# Changes to an antibody Fv against heme oxygenase

The target was heme oxygenase from Bacillales: MIVITNTIRVKKGAGESLAERFNRPGEVEKSQGFLALNLLQTRDTEEYDEFVVWTMWTSKEAHDEWTRGETFRKSHSGPRPDFILSSKITYYDVVGQRNPVSSPLEVN

The starting Fv, numbered sequentially along each chain, was: VH: EVQLVESGGGLVQPGGSLRLSCAASGFISDAHEDHWVRQAPGKGLEWVAYIFSLNGDTSYADSVKGRFTISADTSKNTAYLQMNSLRAEDTAVYYCARIEIDYGIPSPDPQGLAFQYWGQGTLVTVSS VL: DIQMTQSPSSLSASVGDRVTITCRASQSIGNYLAWYQQKPGKAPKLLIYSASSLQSGVPSRFSGSRSGTDFTLTISSLQPEDFATYYCQQYDDFPWTFGQGTKVEIK

All structures and binding effects were computed from modelled interfaces, not measured.

## Heavy A31L and Y103F

Heavy A31, in CDR-H1, grazed target I89. Heavy Y103, in CDR-H3, nestled among target I4, N6, H63, W66, F72 and I89, hydrogen-bonding to H63 and, through its backbone, to N6.

The mutant was a poorer predicted binder than the starting design, which remained the incumbent. Heavy L31 leaned on target I89, but heavy F103 lost target I4 and H63. The missing hydroxyl may have mattered, though the changes were not separated.

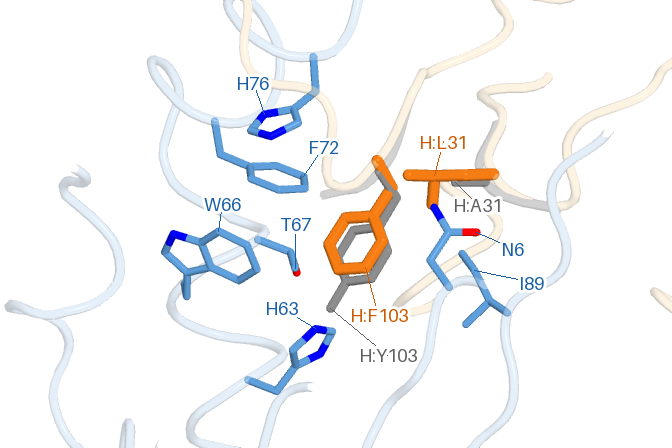
Heavy Y103F and A31L near target H63, W66 and I89, with old side chains gray, new ones orange and target residues blue. Only one of the repeated predictions is pictured each time, with dashes for its possible hydrogen bonds; the discussion ignores those that don't recur across predictions.

## Heavy D102P and P108E

In CDR-H3, heavy D102 formed a salt bridge with target R80, and heavy P108 rested against target R21.

Predicted binding was essentially unchanged, and the incumbent stayed. Heavy P102 traded its bridge for contact with target H76, while heavy E108 paired with target R21. One salt bridge may have compensated for the other.

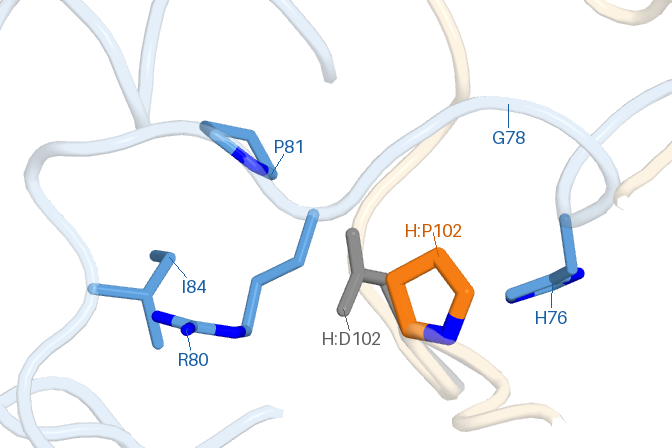
Heavy D102P near target H76 and R80.

## Heavy I28A and L54D

Heavy I28, in CDR-H1, lay against target R80, I84, L85 and S86, with a backbone hydrogen bond to S87. Heavy L54, in CDR-H2, touched target I89 and bonded through its backbone to Y91.

The pair was predicted to destabilize the complex greatly and was discarded. Heavy A28 kept only the backbone bond. Heavy D54 bonded to target Y91 but left I89 and sat near the acidic D64. Lost nonpolar contact and charge repulsion probably both contributed.

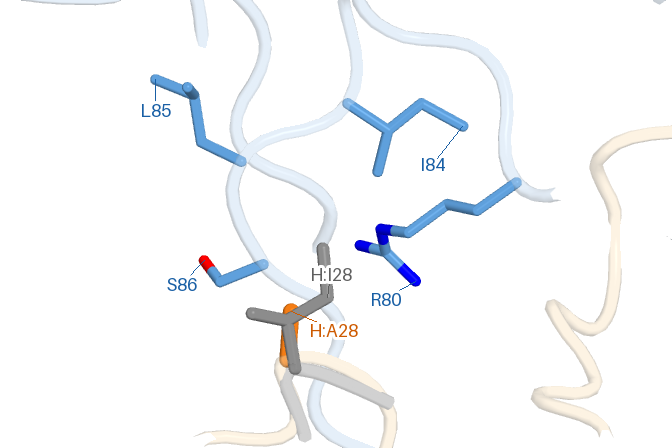
Heavy I28A beside target R80, I84, L85 and S86.

## Heavy D57F and light Y32D

Heavy D57, in CDR-H2, made a salt bridge with target R68. Light Y32, in CDR-L1, lay along target K74.

By the model, this mutant was less likely to bind, so the incumbent held. Heavy F57 touched target R68 without pairing charges. Light D32 bridged to target K74 but approached E70, whose like charge may have offset that gain.

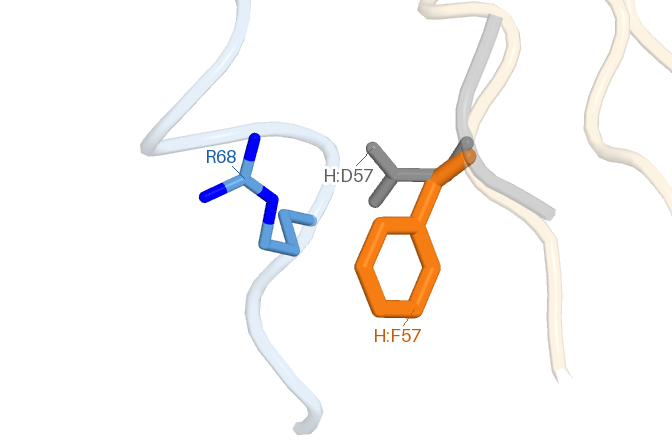
Heavy D57F beside target R68.

## Heavy D30N and D102F

Heavy D30, in CDR-H1, contacted target K88 and I89 and bonded to the I89 backbone. Heavy D102 paired with target R80.

These changes were predicted to stabilize the complex, and the mutant became the incumbent. Heavy N30 kept the old contacts and added a backbone hydrogen bond with target S87. Heavy F102 spread across target R80, P81 and I84. Covering this partly nonpolar loop may have been worth more than an exposed salt bridge, although either change could have driven the gain.

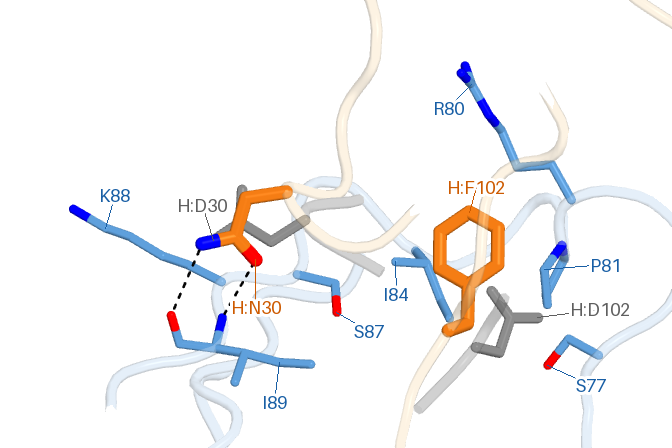
Heavy D102F and D30N near target R80, P81, I84 and S87.

## Heavy I105P and P108R

In the incumbent's CDR-H3, heavy I105 contacted target I8, L18, R21 and I84, while heavy P108 only brushed target R21 and R24.

The mutant was about as likely to bind, by the model, and was not kept. Heavy P105 exchanged target I8 and I84 for F22, perhaps an even nonpolar trade. Heavy R108 came near the like-charged target R24 without evident cost.

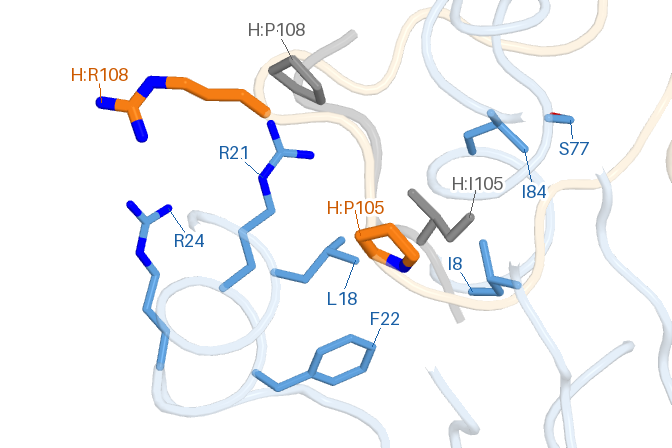
Heavy I105P and P108R near target L18, R21, F22 and R24.

## Heavy N55F and D109E

Heavy N55, in CDR-H2, touched target D64 and hydrogen-bonded to T67 on the same helix. Heavy D109, in CDR-H3, had no lasting target contact.

A poorer predicted binder resulted, leaving the incumbent in place. Heavy E109 also stayed clear of the target. Heavy F55 reached target H63, D64, T67 and Y91, but the T67 bond disappeared, as did the bond from heavy L54 to target Y91. Broader contact apparently could not replace them.

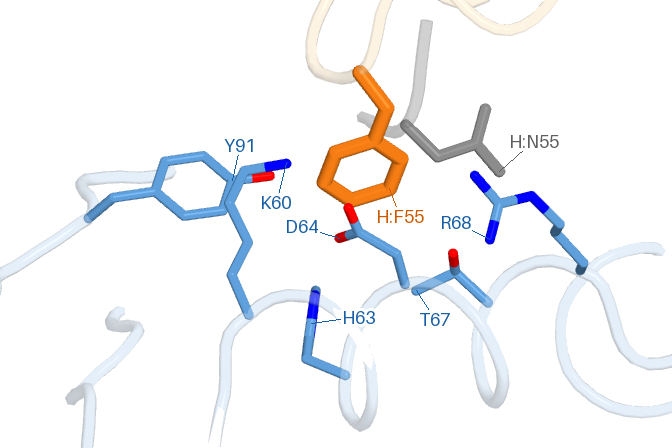
Heavy N55F among target H63, D64, T67 and Y91.

## Heavy S29L and N55S

Heavy S29, in CDR-H1, skimmed target S87, and heavy N55 met target D64 and T67.

The model made binding less likely, and neither change was retained. Heavy S55 kept target D64 but, like phenylalanine, missed the T67 bond. Heavy L29 gained nothing, and neighboring N30 lost its backbone bond to target S87. Either loss could explain the decline.

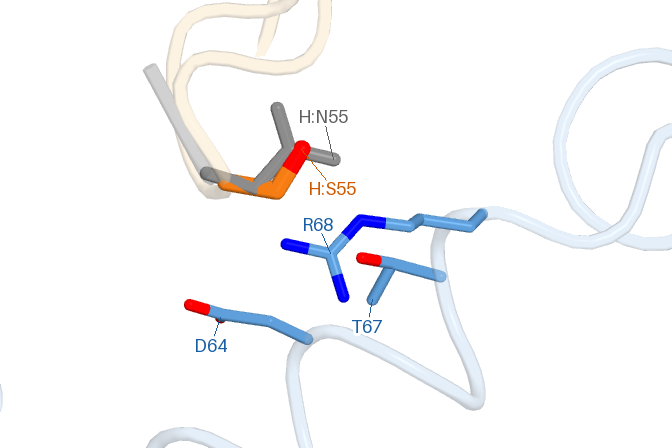
Heavy N55S near target D64 and T67.

## Heavy S107P and P108E

These CDR-H3 residues sat at the fringe, with heavy S107 lightly touching target R21, S75 and S77, and heavy P108 grazing target R21 and R24.

Predicted stability hardly moved, so the incumbent remained. Heavy P107 met target H76, and heavy E108 formed no salt bridge this time. Position 108 seemed tolerant, having accepted either charge in paired changes.

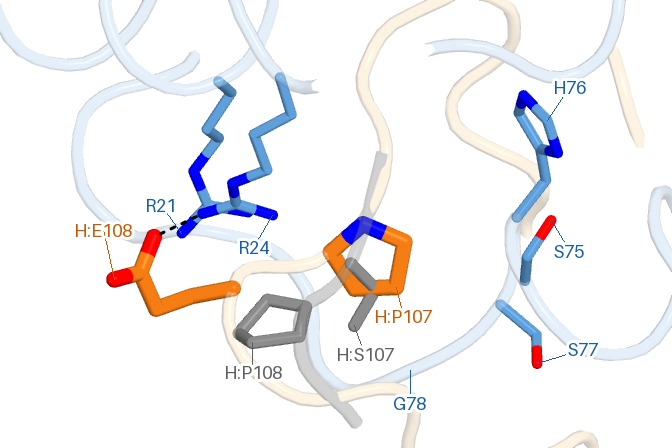
Heavy S107P and P108E near target R21 and H76.

## Heavy S29L and S107G

Both serines made only glancing contacts, heavy S29 with target S87 and heavy S107 with target R21, S75 and S77.

This combination was predicted to destabilize the complex and was dropped. Heavy G107 gained a backbone bond with target S75, but beside heavy L29, N30 lost its bonds to target S87 and I89. Bulk at position 29 may have pulled CDR-H1 away from the target strand.

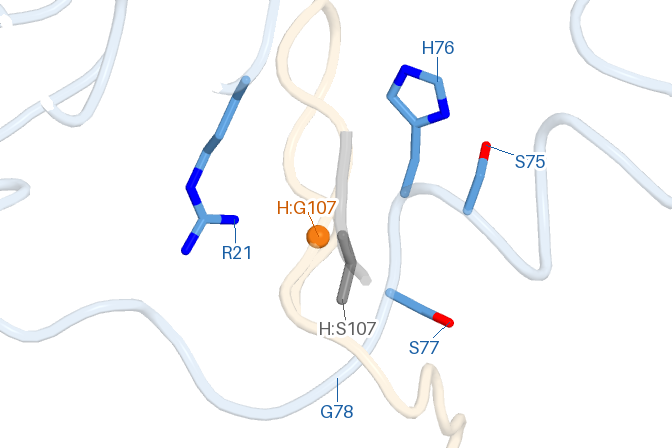
Heavy S107G near target S75 and S77.

## Heavy I28V and F52Q

Heavy I28 covered target R80 and I84 through S86, with its backbone bonded to S87. Heavy F52, in CDR-H2, leaned on target F72.

The mutant was a better predicted binder and replaced the incumbent. Heavy V28 gave up only target I84, preserving much that alanine had lost. Heavy Q52 bonded to the target T67 backbone. Heavy E100 and Y103 also gained bonds to target G78 and T55, respectively, suggesting that the smaller or more polar side chains let the loops settle better.

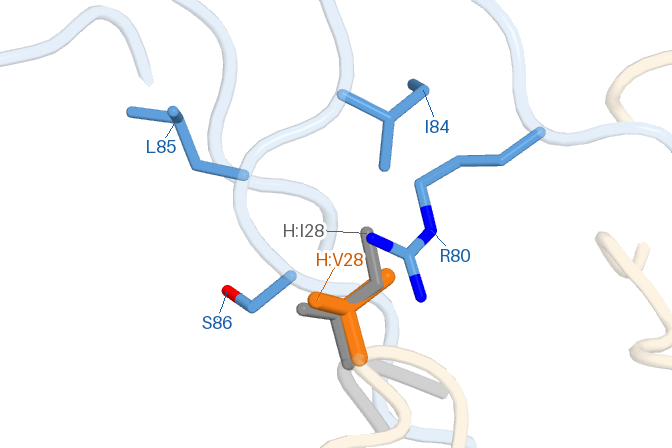
Heavy I28V beside target R80, I84, L85 and S86.

## Heavy S29F and P106S

Heavy S29 still grazed target S87, while heavy P106, in CDR-H3, rested on target H76.

The changes were predicted to destabilize the complex, and the incumbent stood. Heavy F29 contacted target I84 and S87, and heavy S106 bonded to target R21. Yet heavy F102 lost target I84, and the backbone bond from heavy N30 to target S87 vanished again. Crowding at position 29 was a plausible cause, as was loosening CDR-H3 by removing a proline.

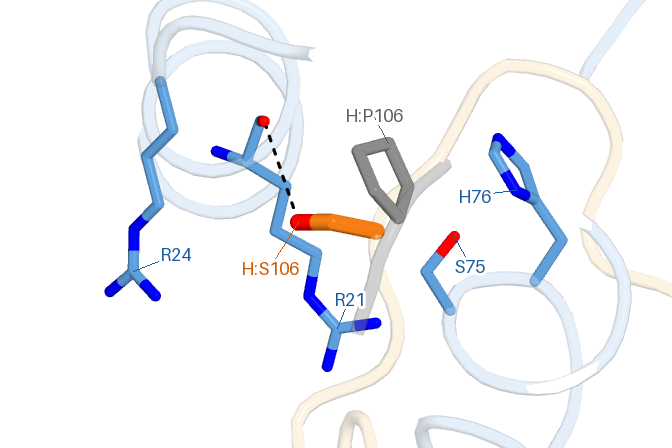
Heavy P106S near target R21 and H76.

## Heavy I101R and Y117F

In CDR-H3, heavy I101 lay against target F72 and H76, and heavy Y117 brushed target R80.

By the model, the mutant was far less likely to bind, and it was set aside. Heavy F117 lost steady contact. Heavy R101 bonded to target R73, H76 and S77 but abandoned F72. Salt bridges from heavy E33 to target R73 and heavy E100 to target R80 also broke. A positive charge probably suited this aromatic patch near target arginines poorly.

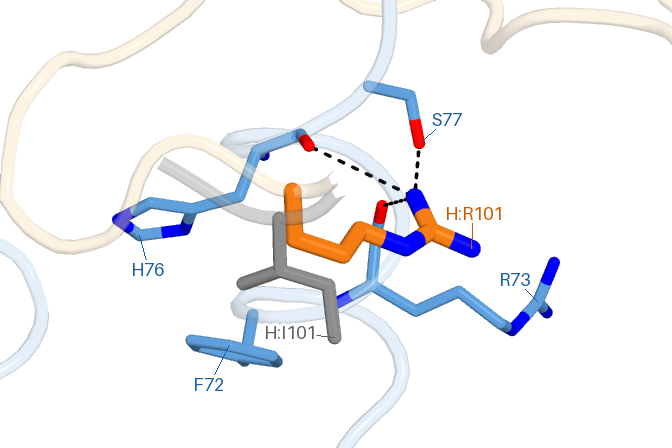
Heavy I101R near target F72, R73, H76 and S77.

## Heavy P110G and L113I

Further along CDR-H3, heavy P110 just reached target K74, and heavy L113 contacted target R73, K74 and S77.

Together the changes were predicted to stabilize the complex, giving a new incumbent. Heavy G110 had no lasting contact. Heavy I113 shifted onto target G78 and P79 and made a backbone bond with S77. Glycine's flexibility may have helped the branched isoleucine fit this target loop.

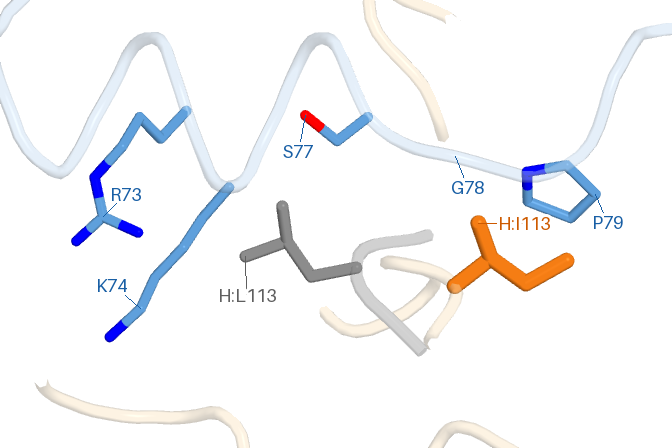
Heavy L113I near target S77, G78 and P79.

## Heavy L54I and D109E

Heavy L54 now touched target T67, F72 and I89, with its backbone bonded to Y91. Heavy D109 remained out of steady contact.

The mutant was a comparable predicted binder and did not displace the incumbent. Heavy I54 kept those interactions and also lay against target Y91, while heavy E109 found no partner. Either aliphatic isomer seemed to suit this site, unlike the earlier aspartate.

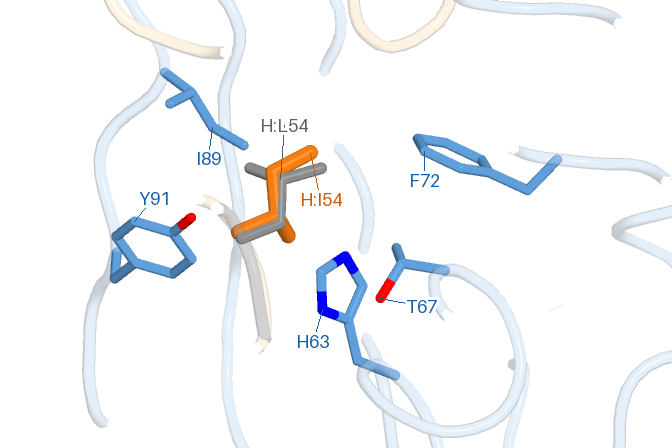
Heavy L54I among target T67, F72, I89 and Y91.

## The final design and the target's preferences

The best design carried heavy I28V, D30N, F52Q, D102F, P110G and L113I. It was a far better predicted binder than the start, with a confidently modelled interface.

Its sequence was: VH: EVQLVESGGGLVQPGGSLRLSCAASGFVSNAHEDHWVRQAPGKGLEWVAYIQSLNGDTSYADSVKGRFTISADTSKNTAYLQMNSLRAEDTAVYYCARIEIFYGIPSPDGQGIAFQYWGQGTLVTVSS VL: DIQMTQSPSSLSASVGDRVTITCRASQSIGNYLAWYQQKPGKAPKLLIYSASSLQSGVPSRFSGSRSGTDFTLTISSLQPEDFATYYCQQYDDFPWTFGQGTKVEIK

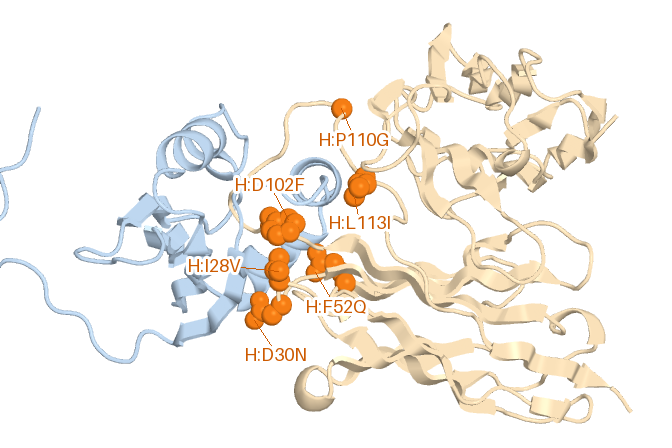
The final complex, with the target pale blue, the binder pale orange and changed side chains as orange spheres.

Because changes came in pairs, preferences at single positions remained inferences. At the center, the predictions favored heavy Y103 reaching into the pocket around target W66, F72 and I89 while bonding to T55 and H63. Around it they favored aliphatic side chains at heavy 54 and 101, phenylalanine at 102 over target P81 and I84, and isoleucine at 113, paired with glycine at 110, against target G78 and P79.

Along the target strand from L85 to I89, they favored a branched nonpolar residue at heavy 28, a small one at 29 and asparagine at 30. Target T67 was best served by the amides of heavy Q52 and N55. The favored design also kept heavy D57 by target R68, heavy E100 paired with target R80, and light Y32 and D92 at target K74. Heavy 108 and 109 appeared permissive.

The predictions argued against bulk at heavy 29, arginine at heavy 101, added acids near target D64 or E70, and stripping away the nonpolar contacts of heavy 28 or the hydrogen-bonding groups of heavy 55 and 103.